User: The target is a pentatricopeptide repeat-containing protein from Sesamum.

Target sequence: MINQGLRPDVVTYNNLISGLCKMQRIQEAYNLFEKLESEGVRPDTITYNILIGYYCKAGLFEQAYALLDRGVASGLTPNTVTWHILVTNLLKRVTRRVEYRSDLN

Starting nanobody, numbered sequentially: QVQLVETGGGLVQPGGSLRLSCAASGFIFGSNPMGWARQVPGKGLEWVSYINSGGNQHYQDSVKGRFTISRDNAKSTVYLQMNSLKPEDTAVYYCATLYRSPSTGRMRLSWGQGTQVTVSS

Structure prediction before any mutation:
């Protein structure tokens, strides 16, 4: 039972989500993200950056893009960290797609 | 399909200047952020700069005050003016865009082939 004076905020959720991602427990991290929203806590740019970054590093690029879409639809404005995450994790994929004529997709 | 073509790289002395250009095609230019990244020898990829659709410019700390990003929406082109170049600026520079695919409606990141910048020494 959550104590009113100890109710988790977005910072607490971000720390927990980050910890689960580092342990490669992606389903639990995503479930916690869903719980955050169901409790009326608005995910912030840090929340999305953590999940997008983990999904990119794990090679789950479609899920990372789906999270980006979700965040933008909810009012997220990609920031310098978002740009860094996308750049550093996706360049090889974009470069390999160009080499495979992926622009025909 | 989205295509990005970088030009303007080359060999330059420390303290010198270069202007990179990135010509974009295959999407409606002007509604999406554009940016630059670089692959530094012996290091991974790092972001350099980006400019959002409203014209707000952002820079990593190591280039702030020396590099200027700009866009010309009429020419579908983004530029990176690089002044006071240092040997640590040596890298392959890539133009990138975050765009909403017209066929799927989803956000995507695309890159060009890159252009080599070498600052001598």
């Amino acid at each position: 039972m959550i104590n009113q004076g100890l109710r988790p905020d977005v910072v607490t959720y971000n720390n927990l989500i980050s910890g689960l991602c580092k342990m490669q427990r992606i389903q639990e991290a995503y479930n916690l993200f869903e719980k955050l929203e169901s409790e009326g806590v608005r995910p912030d740019t840090i929340t999305y950056n953590i999940l997008i970054g983990y999904y990119c590093k794990a090679g789950l690029f479609e899920q990372a893009y789906a999270l980006l879409d979700r965040g933008v639809a909810s009012g997220l404005t990609p920031n310098t960290v978002t740009w860094h995450i996308l750049v550093t994790n996706l360049l090889k994929r974009v470069t390999r797609r160009v080499e495979y004529r992926s622009d025909l997709n | 399909q989205v295509q990005l073509v970088e030009t303007g790289g080359g060999l330059v002395q420390p303290g010198g200047s270069l202007r990179l250009s990135c010509a974009a095609s295959g999407f409606i230019f002007g509604s999406n952020p554009m940016g630059w990244a670089r692959q530094v020898p012996g290091k991974g990829l790092e972001w350099v700069s980006y400019i959002n659709s409203g014209g707000n410019q952002h820079y990593q700390d190591s280039v702030k005050g020396r590099f200027t990003i700009s866009r010309d929406n009429a020419k579908s082109t983004v530029y990176l003016q690089m002044n006071s170049l240092k040997p640590e600026d040596t890298a392959v520079y890539y133009c990138a865009t975050l765009y909403r695919s017209p066929s799927t409606g989803r956000m995507r990141l695309s890159w060009g082939q890159g252009t080599q910048v070498t600052v001598s020494s």

Model: Every structure and change in binding described here comes from computation, not measurement.

User: What happens with Gly35 to Asp, in the binder's CDR1?

Model: It ranks far worse, so the starting nanobody remains the working design. Gly35 only grazes the target's Trp83, and with Asp there is no reliable pose. Glycine has no side chain, so there may be little room for one here.

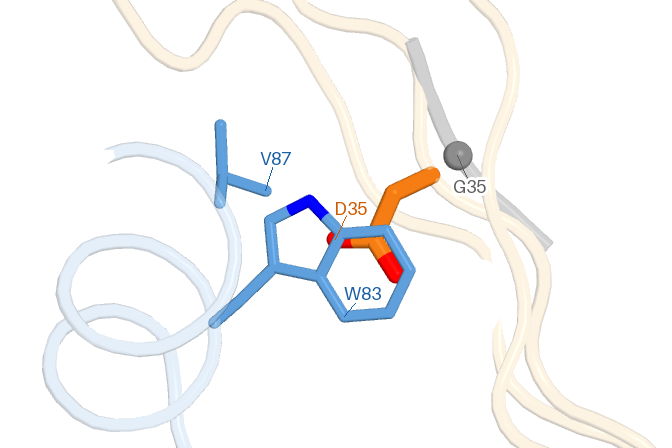
Gly35 to Asp overlaid on the earlier pose, with the old residue gray, the new one orange and target residues Trp83 and Val87 blue. These views use one predicted model apiece and draw its polar contacts as dashes; only those that persist from model to model count as bonds in the text.

User: And Leu109 to Glu, in CDR3?

Model: This is expected to hurt and is dropped. Leu109 rests against the target's Trp83, Leu86 and Leu90, while its backbone hydrogen-bonds to target Tyr65. Glu yields no dependable pose, plausibly because a charge suits this hydrophobic patch poorly.

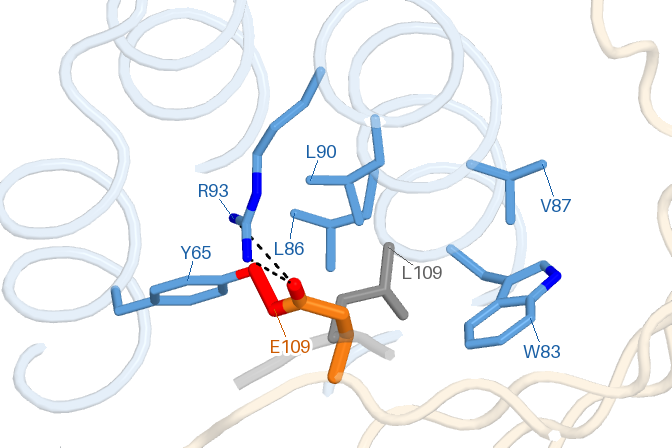
Leu109 to Glu, with target residues Tyr65, Trp83, Leu86 and Leu90.

User: What about its neighbor, Arg108 to Trp?

Model: The variant ranks worse and is not kept. Arg108 forms a salt bridge with the target's Glu62 and lies against its Tyr65. Trp cannot supply the positive charge, which may be why the pose becomes uncertain.

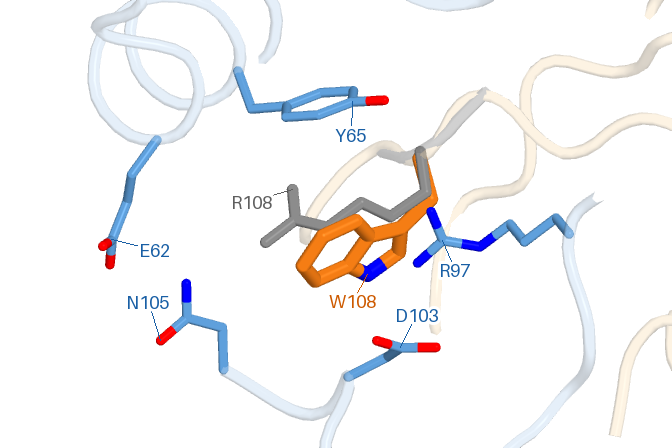
Arg108 to Trp, with target residues Glu62 and Tyr65.

User: How does Leu109 to Phe fare?

Model: It ranks far better and becomes the working design. Phe keeps leucine's contacts and also packs against the target's Tyr65 and Val87, suggesting that the ring fills the hydrophobic patch more completely. Nearby, the binder's Pro33 gains contact with target Trp83 while the binder's Trp47 loses it.

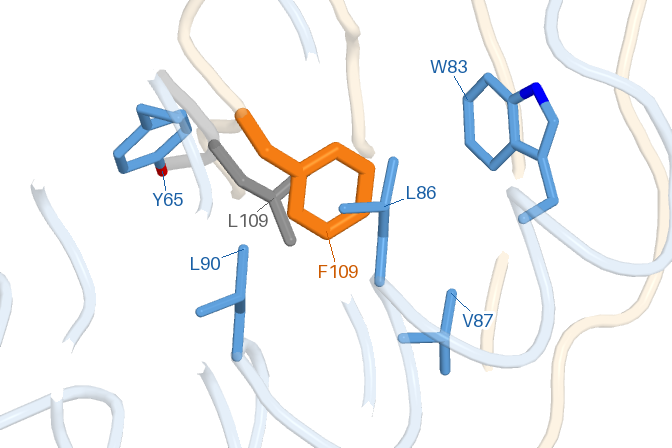
Leu109 to Phe, with target residues Tyr65, Trp83, Leu86, Val87 and Leu90.

User: What does Met34 to Tyr do in CDR1?

Model: The ranking hardly moves, so Met stays. Either residue only brushes the target's Trp83, and the ring adds no new interaction.

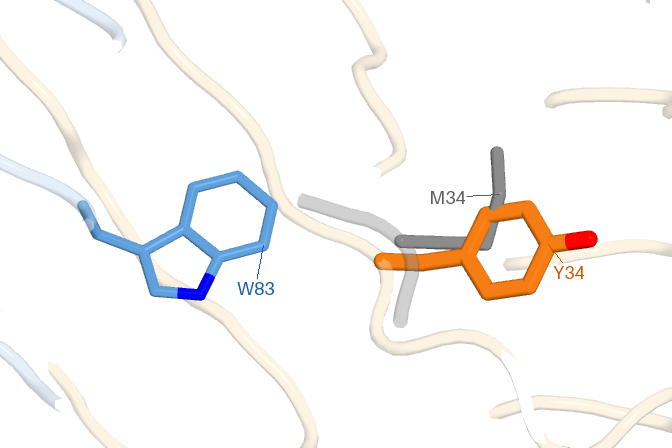
Met34 to Tyr, with target residue Trp83.

User: And Gly35 to Arg?

Model: That is expected to hurt greatly, and Gly stays. As with Asp, the light touch on target Trp83 gives way to an unreliable pose. Both charges fare badly, which is consistent with a shortage of space.

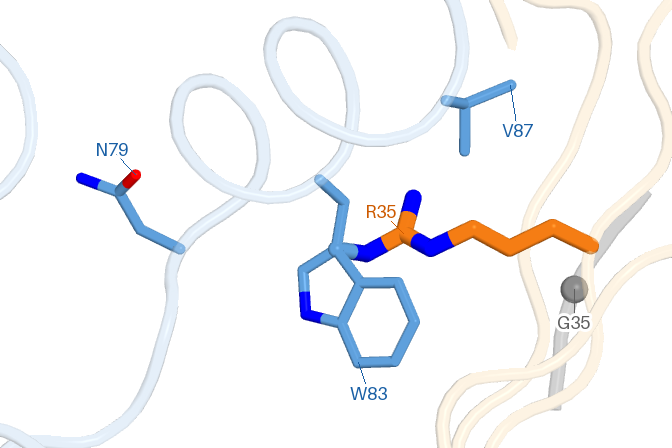
Gly35 to Arg, with target residues Asn79, Trp83 and Val87.

User: What about Phe109 to Asn?

Model: It ranks far below the working design, which keeps Phe. The model no longer settles on a pose. A small polar amide probably cannot replace the ring among the target's Tyr65, Trp83, Leu86, Val87 and Leu90.

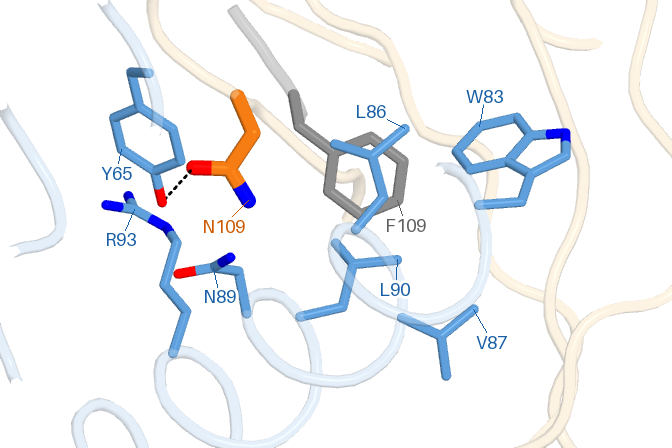
Phe109 to Asn, with target residues Tyr65, Trp83, Leu86, Val87 and Leu90.

User: How does Arg108 to Thr compare?

Model: Thr ranks worse, so Arg remains. The salt bridge to target Glu62 disappears, and the short side chain scarcely reaches target Tyr65. Together with the Trp variant, this suggests that the position benefits from a long, positively charged side chain.

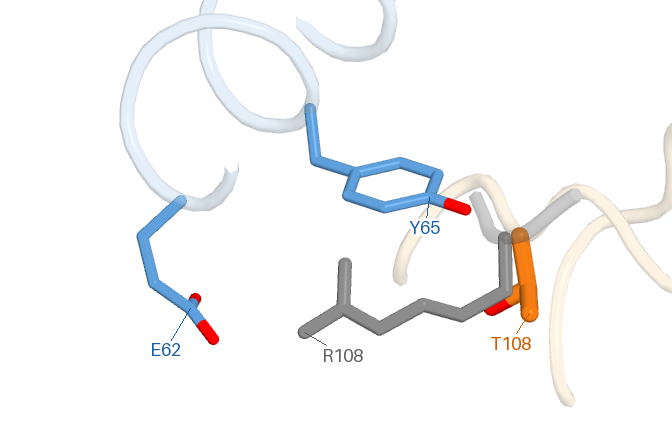
Arg108 to Thr, with target residues Glu62 and Tyr65.

User: And Phe109 to Met?

Model: The substitution is expected to hurt considerably and is discarded. Met keeps the backbone hydrogen bond and touches the target's Trp83, Leu86 and Val87, but packing against its Tyr65 and Leu90 is lost and the pose shifts. Hydrophobicity alone seems insufficient, and shape probably matters too.

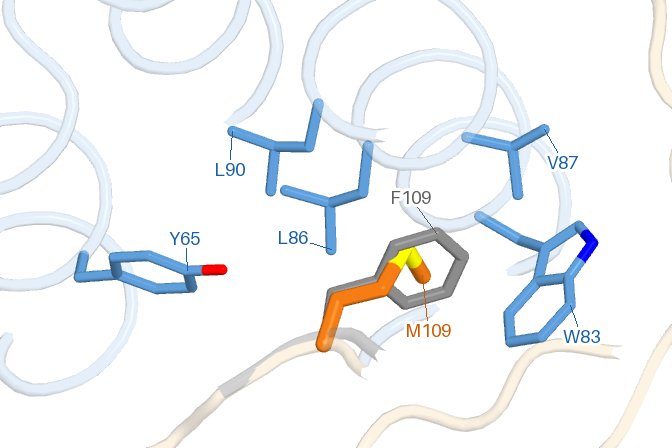
Phe109 to Met, with target residues Tyr65, Trp83, Leu86, Val87 and Leu90.

User: What happens with Pro33 to Gln, in CDR1?

Model: This ranks better and joins Phe109 in the working design. Pro simply packs against the target's Trp83. Gln keeps that contact and adds hydrogen bonds to Trp83 and the backbone of target Pro78, a likely source of the gain. The binder's Trp47 also regains contact with Trp83, while its Leu98 loses contact with target Leu68.

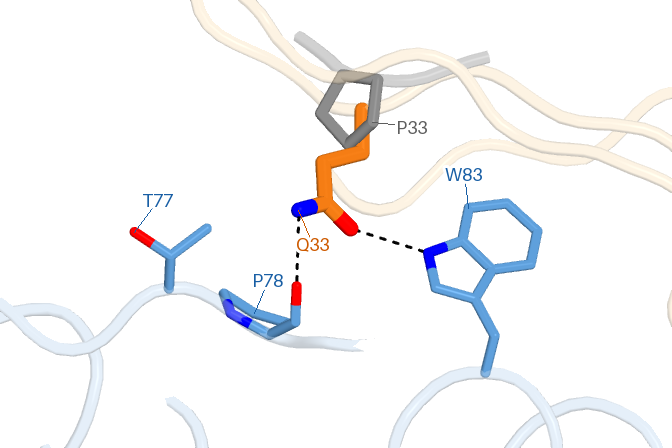
Pro33 to Gln, with target residues Thr77, Pro78 and Trp83.

User: What about Ser31 to Asp, in the same loop?

Model: It ranks about the same and is not adopted. Neither residue makes lasting contact with the target, so the added charge has no evident partner.

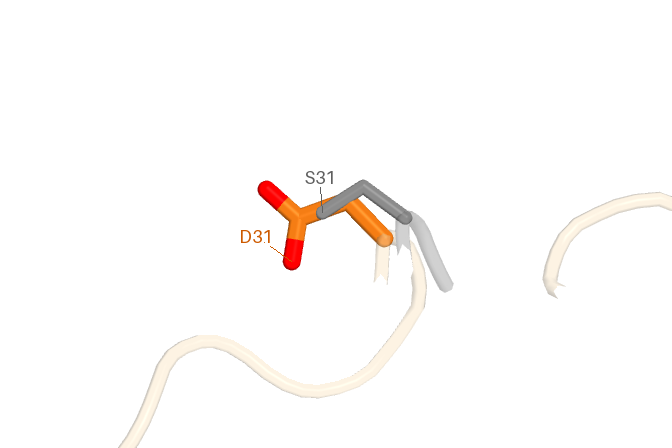
Ser31 to Asp, with no target residue near enough to draw.

User: And Gly30 to Ser?

Model: Little change is expected, and Gly stays. This CDR1 position has no consistent target contact with either residue.

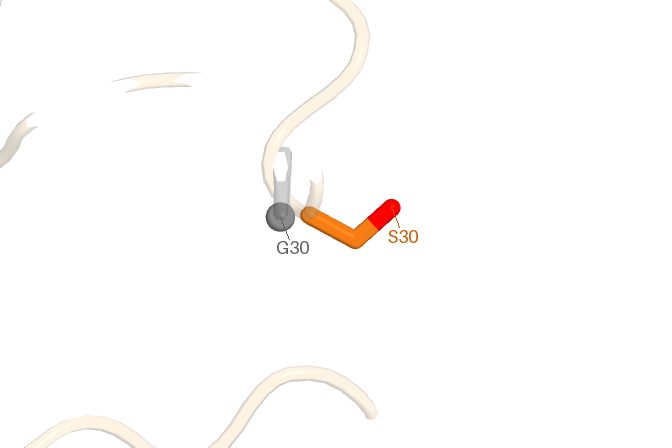
Gly30 to Ser, with no target residue in drawing range.

User: How does Gln33 to Val fare?

Model: Val is expected to hurt, so Gln is retained. It still packs against the target's Trp83, but cannot make the hydrogen bonds to that residue and the target's Pro78 backbone. Both Pro and Val offer only packing and rank below Gln, which points to the amide as the useful feature.

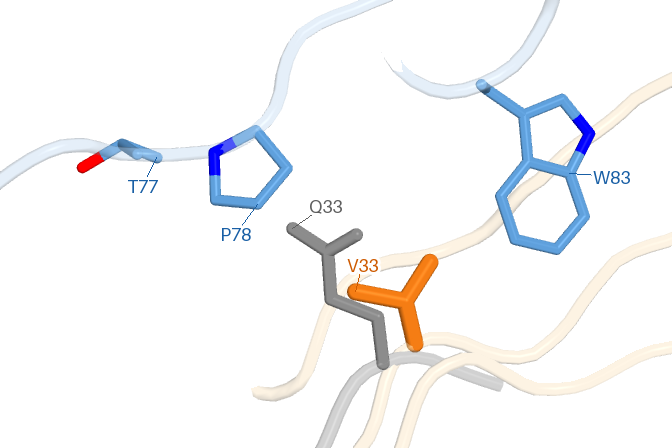
Gln33 to Val, with target residues Thr77, Pro78 and Trp83.

User: What does His58 to Tyr do in CDR2?

Model: The two rank about level, and His remains. Each ring lies against the target's Thr80, so they appear to do the same job.

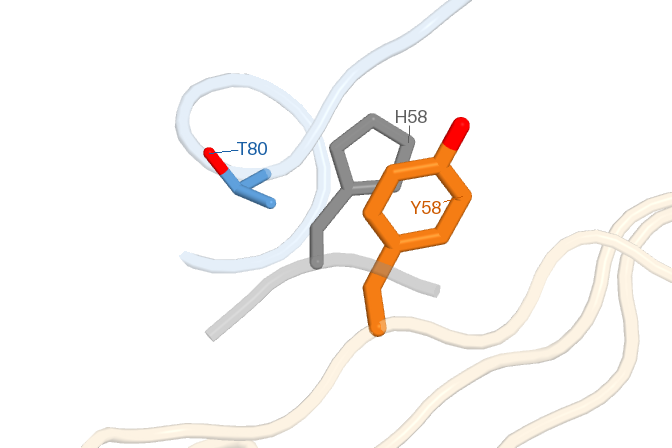
His58 to Tyr, with target residue Thr80.

User: And Asn56 to Asp, also in CDR2?

Model: It makes little predicted difference and is left out. Neither side chain holds a contact with the target. The binder's Tyr94 picks up a contact with target Thr95, without apparent benefit.

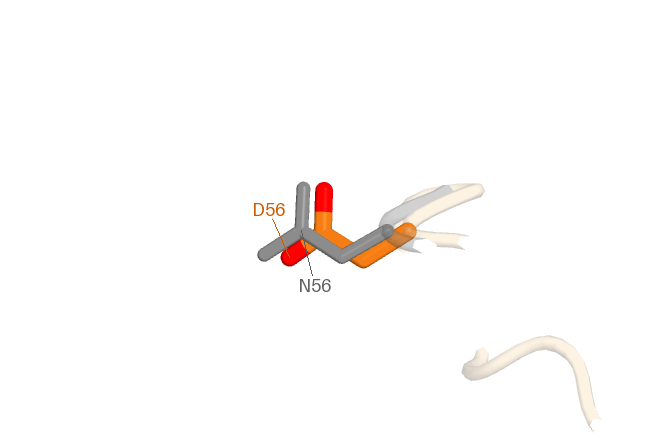
Asn56 to Asp, with no target residue close enough to show.

User: What about Asn32 to Ser, in CDR1?

Model: The ranking is essentially unchanged, so Asn stays. Although it adjoins the binder's Gln33, this position does not steadily engage the target as Asn or Ser.

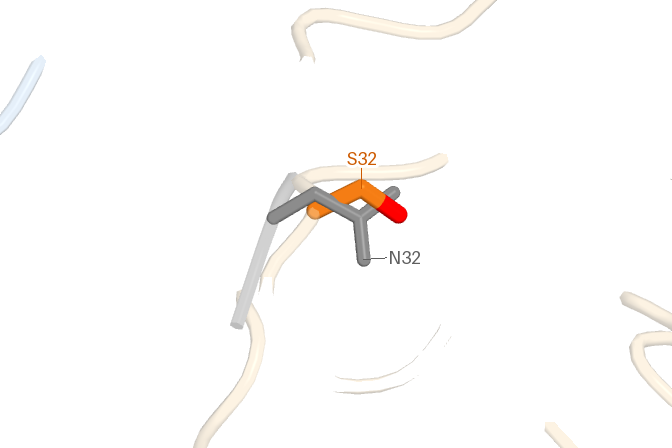
Asn32 to Ser, with no target residue near enough to appear.

User: What happens with Phe109 to Leu?

Model: Going back to Leu ranks worse, and Phe is kept. Leu retains the backbone hydrogen bond and packs against the target's Trp83, Leu86 and Leu90, but no longer against its Tyr65 and Val87. The binder's Met107 also loses a backbone hydrogen bond to target Asp69. The ring's wider coverage thus seems to matter with Gln33 present too.

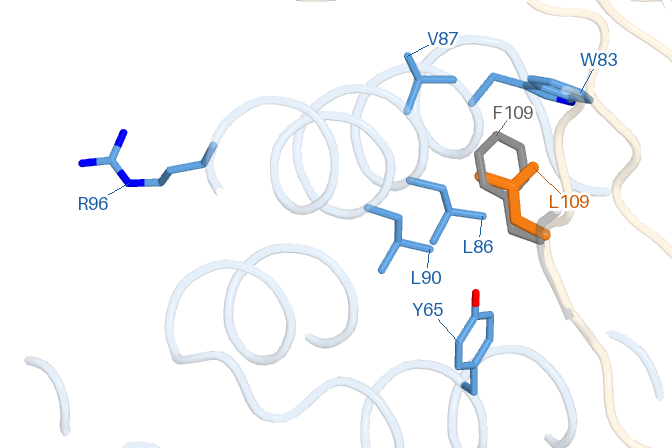
Phe109 to Leu, with target residues Tyr65, Trp83, Leu86, Val87 and Leu90.

User: And Gly35 to Tyr?

Model: This variant ranks far worse and is set aside. Where Gly hardly touches the target, Tyr packs against its Trp83 and Val87 and hydrogen-bonds to its His84. The binder's Leu98 also gains contacts with target Leu68 and Trp83. However, the binder's Gln33 loses both hydrogen bonds, and its Ala37 loses contact with target Val87. The bulk probably disturbs the surrounding fit, in line with the crowding suspected for Asp and Arg.

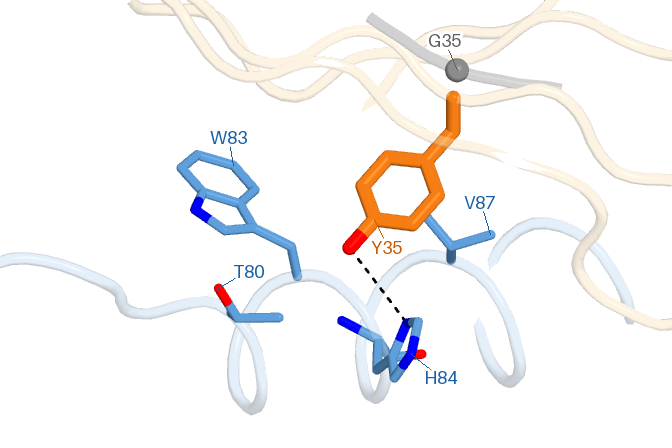
Gly35 to Tyr, with the old binder overlaid on the new pose beside target residues Thr80, Trp83, His84 and Val87.

User: How does Gly105 to Tyr fare in CDR3?

Model: No real change is expected, so Gly remains. Both residues only skim the target's Asp69, and the ring finds nothing more to pack against.

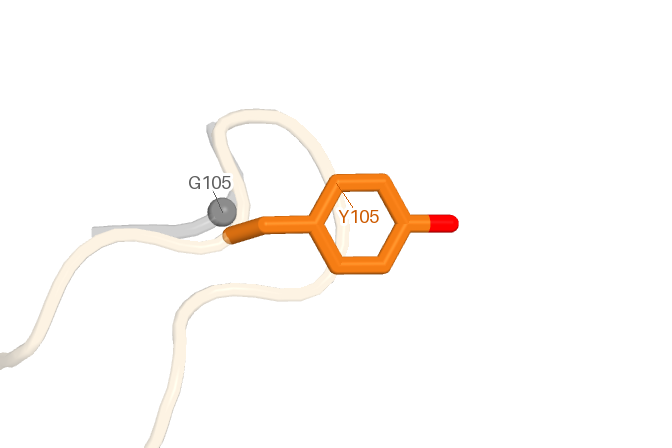
Gly105 to Tyr, with no target residue close enough to be drawn.

User: Which design comes out best overall?

Model: The one carrying Leu109 to Phe and Pro33 to Gln. It ranks far better than the start, and its interface is predicted with confidence.

Final sequence: QVQLVETGGGLVQPGGSLRLSCAASGFIFGSNQMGWARQVPGKGLEWVSYINSGGNQHYQDSVKGRFTISRDNAKSTVYLQMNSLKPEDTAVYYCATLYRSPSTGRMRFSWGQGTQVTVSS

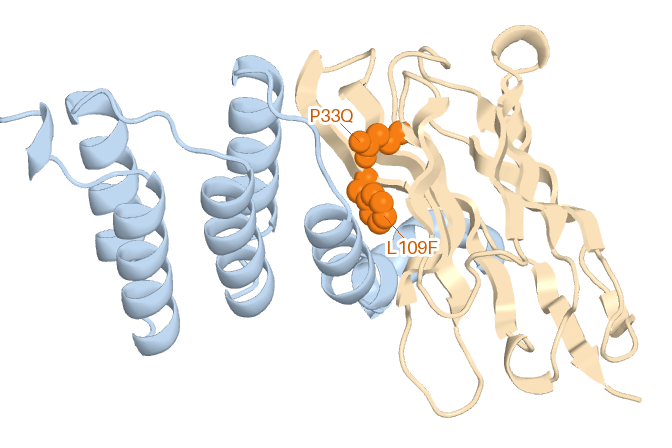
The whole final complex, with the target pale blue, the binder pale orange and the substituted side chains as orange spheres.

User: What does this target want from a binder?

Model: The predictions favor close packing on the helical surface around the target's Trp83. Binder position 109 does best with an aromatic ring, Phe, spanning target Tyr65, Trp83, Leu86, Val87 and Leu90. Position 33 favors Gln, whose amide reaches the target's Trp83 and Pro78 backbone. Position 108 favors Arg, paired with target Glu62.

Other modelled contacts go untested by substitution. The binder's Trp47, Tyr50 and Ala96 surround target Trp83, and its Leu45 and Trp111 cover target Leu91. Its Leu98 meets target Pro78 and Leu86, while its Arg100 and Met107 engage target Asp69. The substitutions tried at binder positions 30, 31, 32, 34, 56, 58 and 105 make little difference.

The predictions argue against polar, charged or slimmer side chains at 109, losing the hydrogen bonds at 33, and losing the positive charge at 108. They also favor leaving Gly35 alone, since a charged or bulky residue there is expected to hurt greatly, even when it makes new contacts.